# Changing an antibody Fv against galactosyldiacylglycerol synthase

The target, galactosyldiacylglycerol synthase from the Terrabacteria group (possibly a single domain): MVQLFDAASGASLGSISEEQLQFMLDQLEEEAAGDQDYYVNRATLEYFAEQGADPALLELLRRALGEREEMDLRWSR

The starting Fv, numbered sequentially along each chain: VH: QVQLQQPGTELVNPGASLKMSCKTSGYSFSFGMMHWVKQTPGQGLEWIGAINVFDGSTSYSQKFKGKATLTTDTSSSTAYMQLSSLTSEDSAVYYCARPFRGNKDYWGQGTSVTVSS VL: QIVLTQSPSSLAVSVGEKVTLSCKSSQSLYSSKLGQNLLAWYQQKSGRSPKLLLHWASTRQSGVPDRFTGSGSGTDFTLTISSVKAEDLAVYYCQQYLNKIYTFGGGTKLEIK

All structures and outcomes here were computed, not measured, with each design judged at its predicted interface.

## Mutant 1

VH F31E, VL Q36E and VL Y102F together ranked far worse than the starting design, which remained the incumbent. No reliable pose emerged. VH F31 had rested against target F23, A53 and D54, and VL Y102 had hydrogen-bonded to target Q51. Losing the ring or the hydroxyl, or adding acids near an acidic target, could each have hurt.

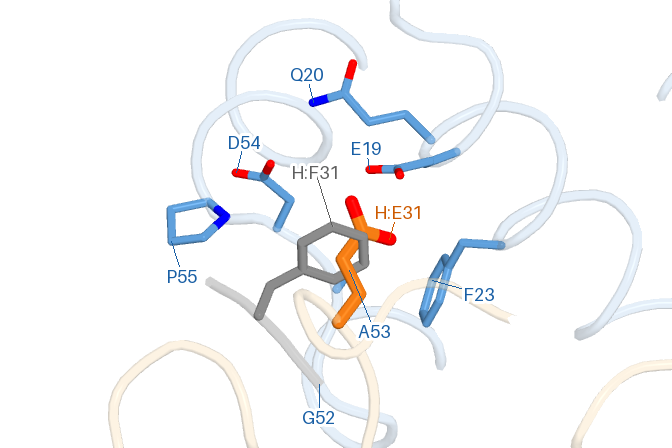
VH F31E near target F23, A53 and D54, with the old side chain gray, the new one orange and target residues blue. Throughout, dashed lines are the polar contacts of just the one model drawn; the discussion ignores those that don't recur across predictions.

## Mutant 2

VH F54Y, F100I and G102L left the ranking about level and were not kept. VH Y54 preserved the contact with target P55, while VH I100 settled against target D26. VH L102 lay along target D26 through E29, with a backbone hydrogen bond to D26. The added contact brought no clear gain.

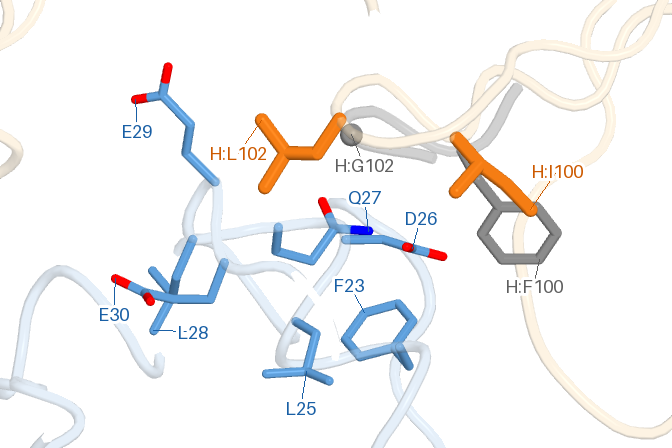
VH G102L and F100I beside target D26 through E29.

## Mutant 3

With VH G102L and N103F, the modelled interaction got weaker. Both original CDR-H3 residues had only grazed target D26, and VH N103 also target Q22. The mutant could not be placed reliably, leaving the cause unclear.

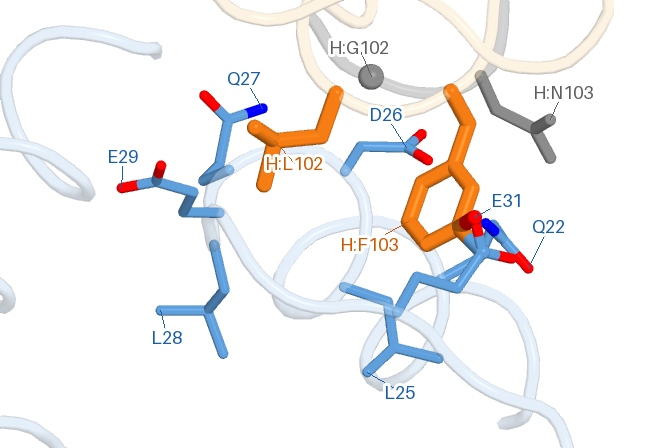
VH G102L and N103F near target Q22, L25 and D26.

## Mutant 4

VH F100I with N103F was inferior by the score. Both positions had sat at the edge of target D26, and again the pose was uncertain. VH N103F, shared with mutant 3, may have suited this background poorly, but it was not tested alone.

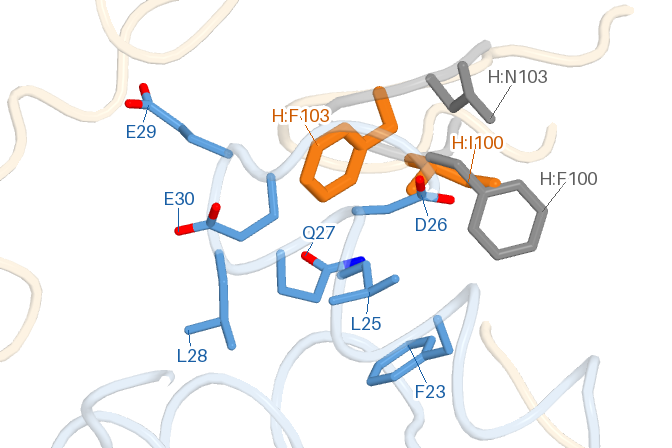
VH N103F and F100I laid onto the earlier pose, near target L25 and D26.

## Mutant 5

VL L38K and T59L ranked better and became the incumbent. VL L38, in CDR-L1, had made no stable contact; lysine lay against target Y47 and formed a salt bridge with E50. In CDR-L2, VL L59 met target E30, where threonine had only brushed E29, and VL W56 gained contact with target Y47. Lysine's long, positively tipped chain plausibly suited an aromatic ring beside an acid.

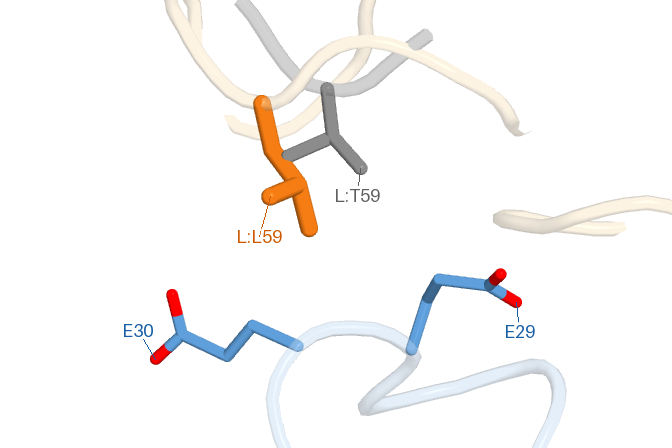
VL T59L beside target E29 and E30.

## Mutant 6

Combining VH F54Q, VH G102A and VL L34F made the modelled interaction much weaker. No dependable pose remained. VH F54 had covered target P55, and VL L34 had fitted against the helix bearing target A43, T44 and Y47. Glutamine may have offered too little nonpolar surface, or phenylalanine may have crowded that helix.

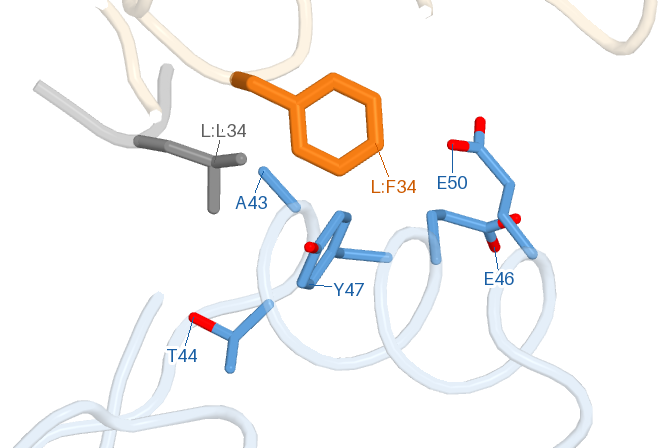
VL L34F against target A43, T44 and Y47.

## Mutant 7

VH F54Y, VH F100Y and VL Q36K proved superior by the score, and all were carried forward. The tyrosines kept their predecessors' contacts, VH Y54 with target P55 and VH Y100 with target D26. VL K36 reached target L28 and formed a salt bridge with E29, where glutamine had found no steady partner. That charge pairing was a plausible, though not isolated, source of the gain.

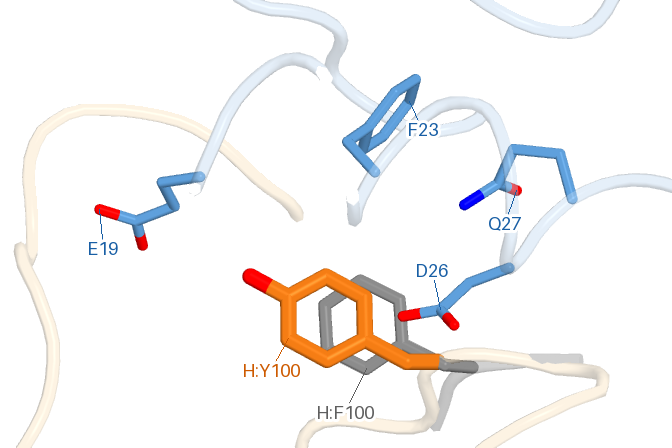
VH F100Y near target F23, D26 and Q27.

## Mutant 8

The pair VH G32T and VL W56Y ranked far below the incumbent. Its pose was unresolved. VH G32 had made a backbone-to-backbone hydrogen bond with target G52, a close approach that a branched side chain could obstruct. VL W56 had spanned target L28 and Y47 while hydrogen-bonding to the Q27 backbone, which tyrosine's smaller ring might not reproduce.

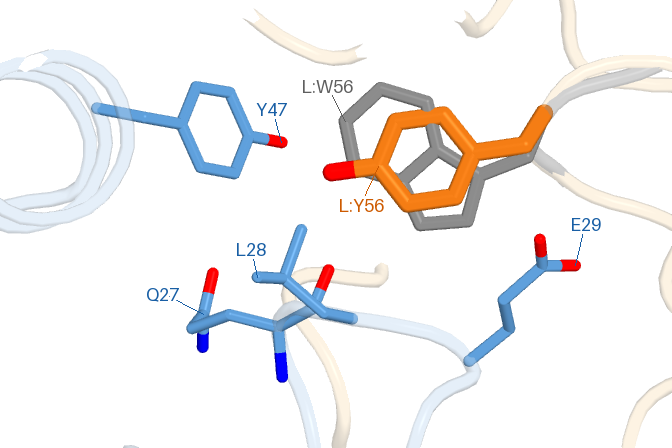
VL W56Y laid onto the earlier pose, by target Q27, L28 and Y47.

## Mutant 9

VH Y100I and R101Y strengthened the modelled interaction, giving a new incumbent. VH I100 kept the contact with target D26, and VH Y101, like the arginine before it, touched the target only lightly. However, the backbones at VH G102 and N103 gained hydrogen bonds to target D26, suggesting that CDR-H3 had settled into a better position.

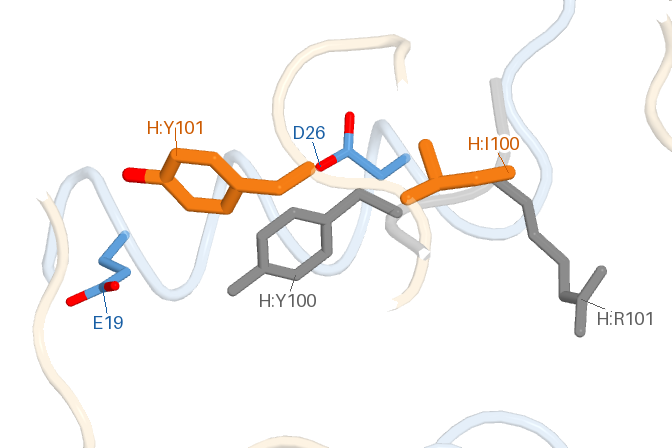
VH R101Y and Y100I near target E19 and D26, with the old binder laid onto the new pose.

## Mutant 10

VH F31L, VL L34S and VL K38L were far inferior by the score. The complex could not be modelled with confidence. VH F31 had contacted target E19, F23, A53 and D54, while VL L34 and K38 both met target Y47. Smaller side chains at VH 31 and VL 34 probably left these surfaces less covered.

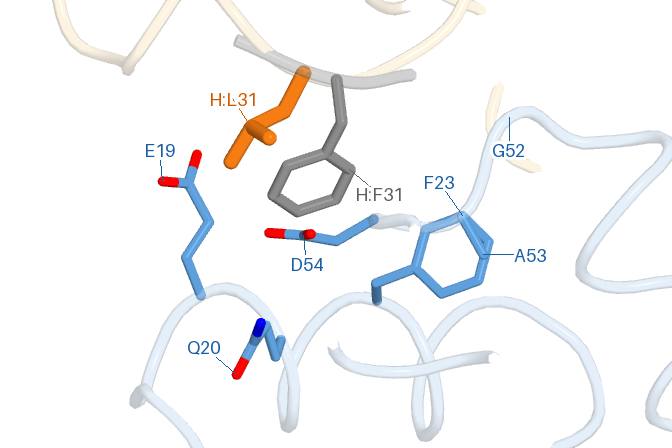
VH F31L laid onto the earlier pose, among target E19, F23, A53 and D54.

## Mutant 11

VH G32S with VL K38Q ranked worse. VH S32 lost the backbone hydrogen bond to target G52, and VL Q38 only skimmed target Y47. VH F31 also slid from target E19, F23 and A53 toward P55, although VL K100 gained contact with target E50. Even a small side chain at VH 32 may have displaced CDR-H1.

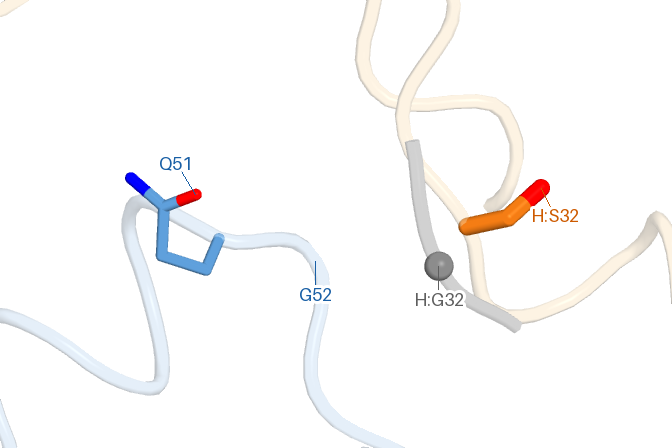
VH G32S beside target Q51 and G52.

## Mutant 12

VH S28P and VL K36R made little difference to the score, so the incumbent stood. Proline, lacking a backbone NH, replaced a hydrogen bond to target E19 with simple contact. Arginine stayed against target L28 and bonded to its backbone, but gave up lysine's salt bridge, by then with target E30. These exchanges may have cancelled out.

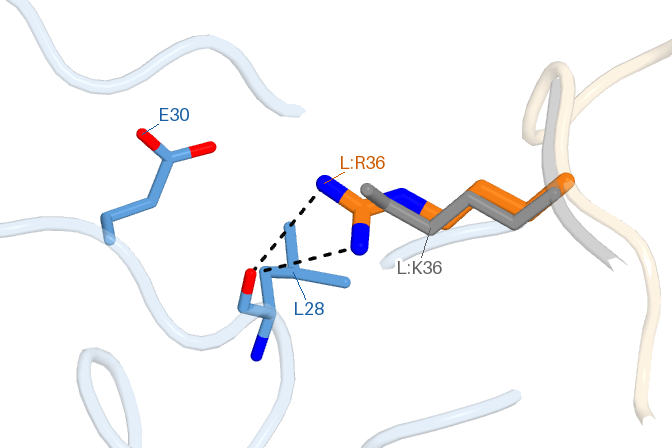
VL K36R near target L28 and E30.

## Mutant 13

After VH I100T, Y101N and G102P, the modelled interaction was weaker. VH T100 lost steady contact, and VH N101 remained peripheral. VH P102 touched target D26, Q27 and L28, but the backbone hydrogen bonds from VH 102 and 103 to D26 vanished, as did VL L34's contact with target T44. Proline cannot donate such a bond, which may explain part of the loss.

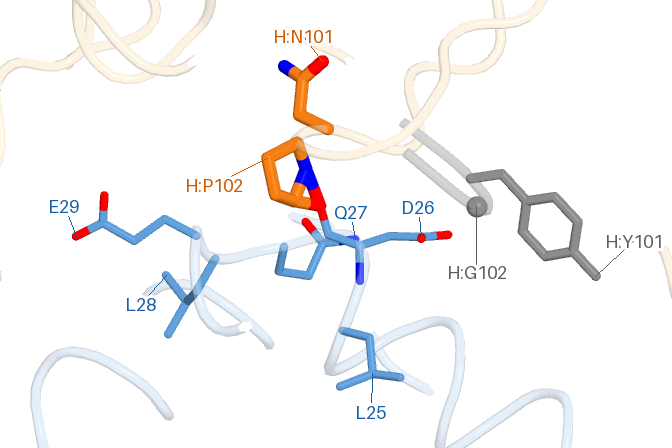
VH G102P and Y101N near target D26, Q27 and L28, with the old binder laid onto the new pose.

## Mutant 14

VH G102L, VH N103F and VL Q61A ranked better and replaced the incumbent. VH 102 and 103 kept their backbone bonds to target D26. VH L102 and Y101 now met target Q22, while VH F103 spread across target L25, D26 and E29 through E31. VL 61 made no stable contact before or after. The same VH pair had ranked worse in mutant 3; perhaps the loop first needed the seating gained in mutant 9.

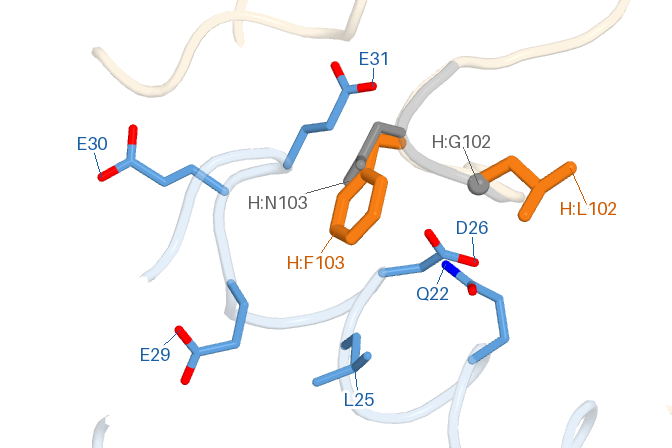
VH N103F and G102L against target Q22, L25, D26 and E29 through E31.

## Mutant 15

VH F31I, VH Y101N and VL S62R sharply weakened the modelled interaction. No trustworthy pose was found. The changes removed the VH F31 ring beside target F23, the VH Y101 ring against target Q22, and the VL S62 hydroxyl bonded to target E31. As in mutant 10, an aliphatic residue may have been a poor substitute at VH 31.

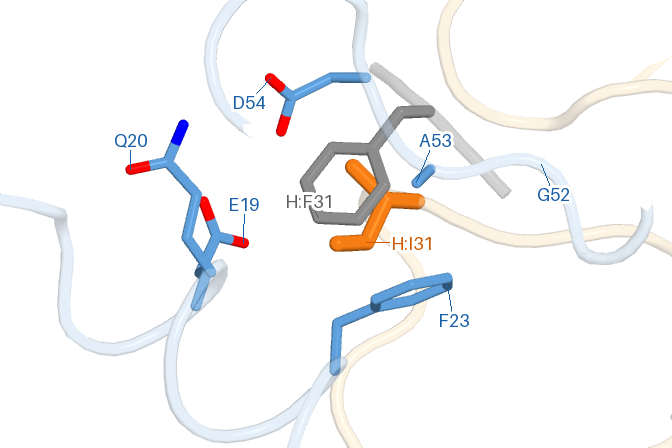
VH F31I among target E19, F23, A53 and D54.

## Mutant 16

VH G32E, M33W and F103R scored as far inferior. Placement was again uncertain. VH G32 and M33 had fitted closely against target G52, with M33 also meeting Q51, so larger residues probably lacked room. Any attraction between VH R103 and the target's E29 through E31 did not rescue the combination.

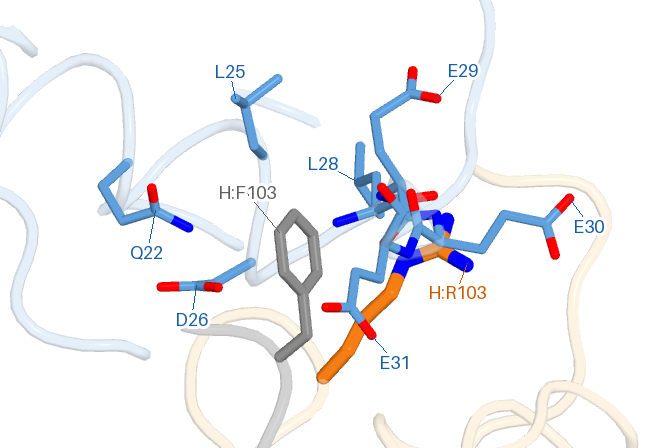
VH F103R laid onto the earlier pose, near target L25, D26 and E29 through E31.

## Mutant 17

VH F31G, L102Y and F103N ranked much worse. VH G31 lost the ring's contacts and merely grazed target G52. VH Y102 preserved leucine's contacts, but VH N103 kept only the backbone bond to target D26, and VH Y101 left target Q22. New contacts from VH N52 to the target A49 backbone, and from VH Y54 to target G52 and A53, apparently could not offset losing both phenylalanines.

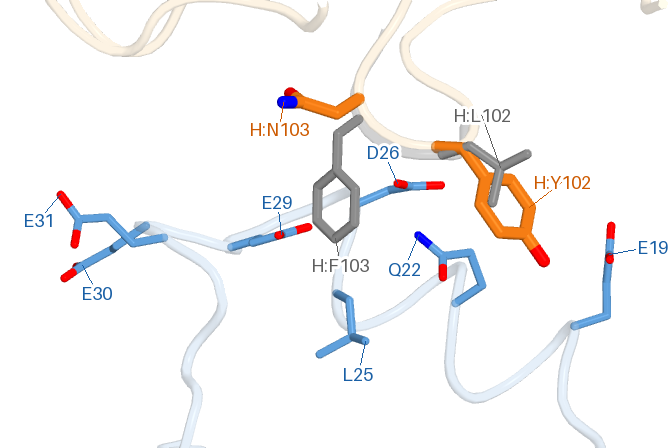
VH F103N and L102Y near target Q22, L25, D26 and E29 through E31.

## What the predictions favor

Mutant 14 was the best design, ranking far above the start with a confidently predicted interface. It carried VH F54Y, F100I, R101Y, G102L and N103F, plus VL Q36K, L38K, T59L and Q61A.

Its sequence: VH: QVQLQQPGTELVNPGASLKMSCKTSGYSFSFGMMHWVKQTPGQGLEWIGAINVYDGSTSYSQKFKGKATLTTDTSSSTAYMQLSSLTSEDSAVYYCARPIYLFKDYWGQGTSVTVSS VL: QIVLTQSPSSLAVSVGEKVTLSCKSSQSLYSSKLGKNKLAWYQQKSGRSPKLLLHWASLRASGVPDRFTGSGSGTDFTLTISSVKAEDLAVYYCQQYLNKIYTFGGGTKLEIK

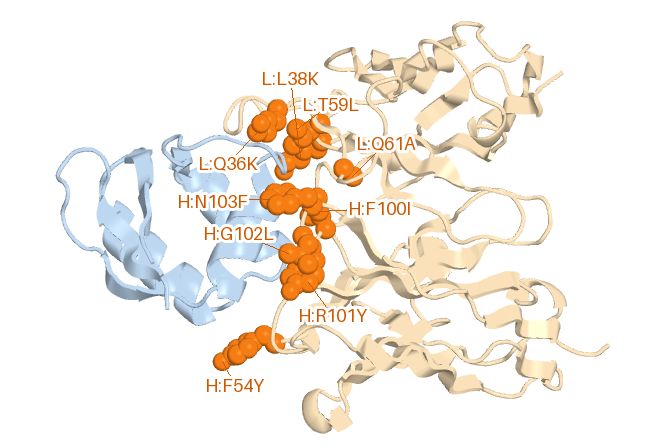
The final complex, target pale blue and binder pale orange, with side chains that differ from the start as orange spheres.

Because changes came in groups, individual preferences remain inferences. In CDR-H1, the predictions favored phenylalanine at VH 31 against target F23, and glycine at VH 32 beside methionine at VH 33, close to target G52. Either phenylalanine or tyrosine at VH 54 covered target P55. In CDR-H3, they favored backbone hydrogen bonds from VH 102 and 103 to target D26, with leucine and phenylalanine, respectively, adding contact once VH I100 and Y101 were present.

Around target Y47, they favored VL L34, K38 and W56, with VL Y102 hydrogen-bonding to target Q51. Lysine or arginine at VL 36 suited target L28 and the acidic loop beside it, although neither the VL K36 nor the K38 salt bridge persisted in the final model.

The predictions argued against replacing VH F31, adding any tested side chain at VH 32, putting proline at VH 102, or disturbing the VL residues around target Y47.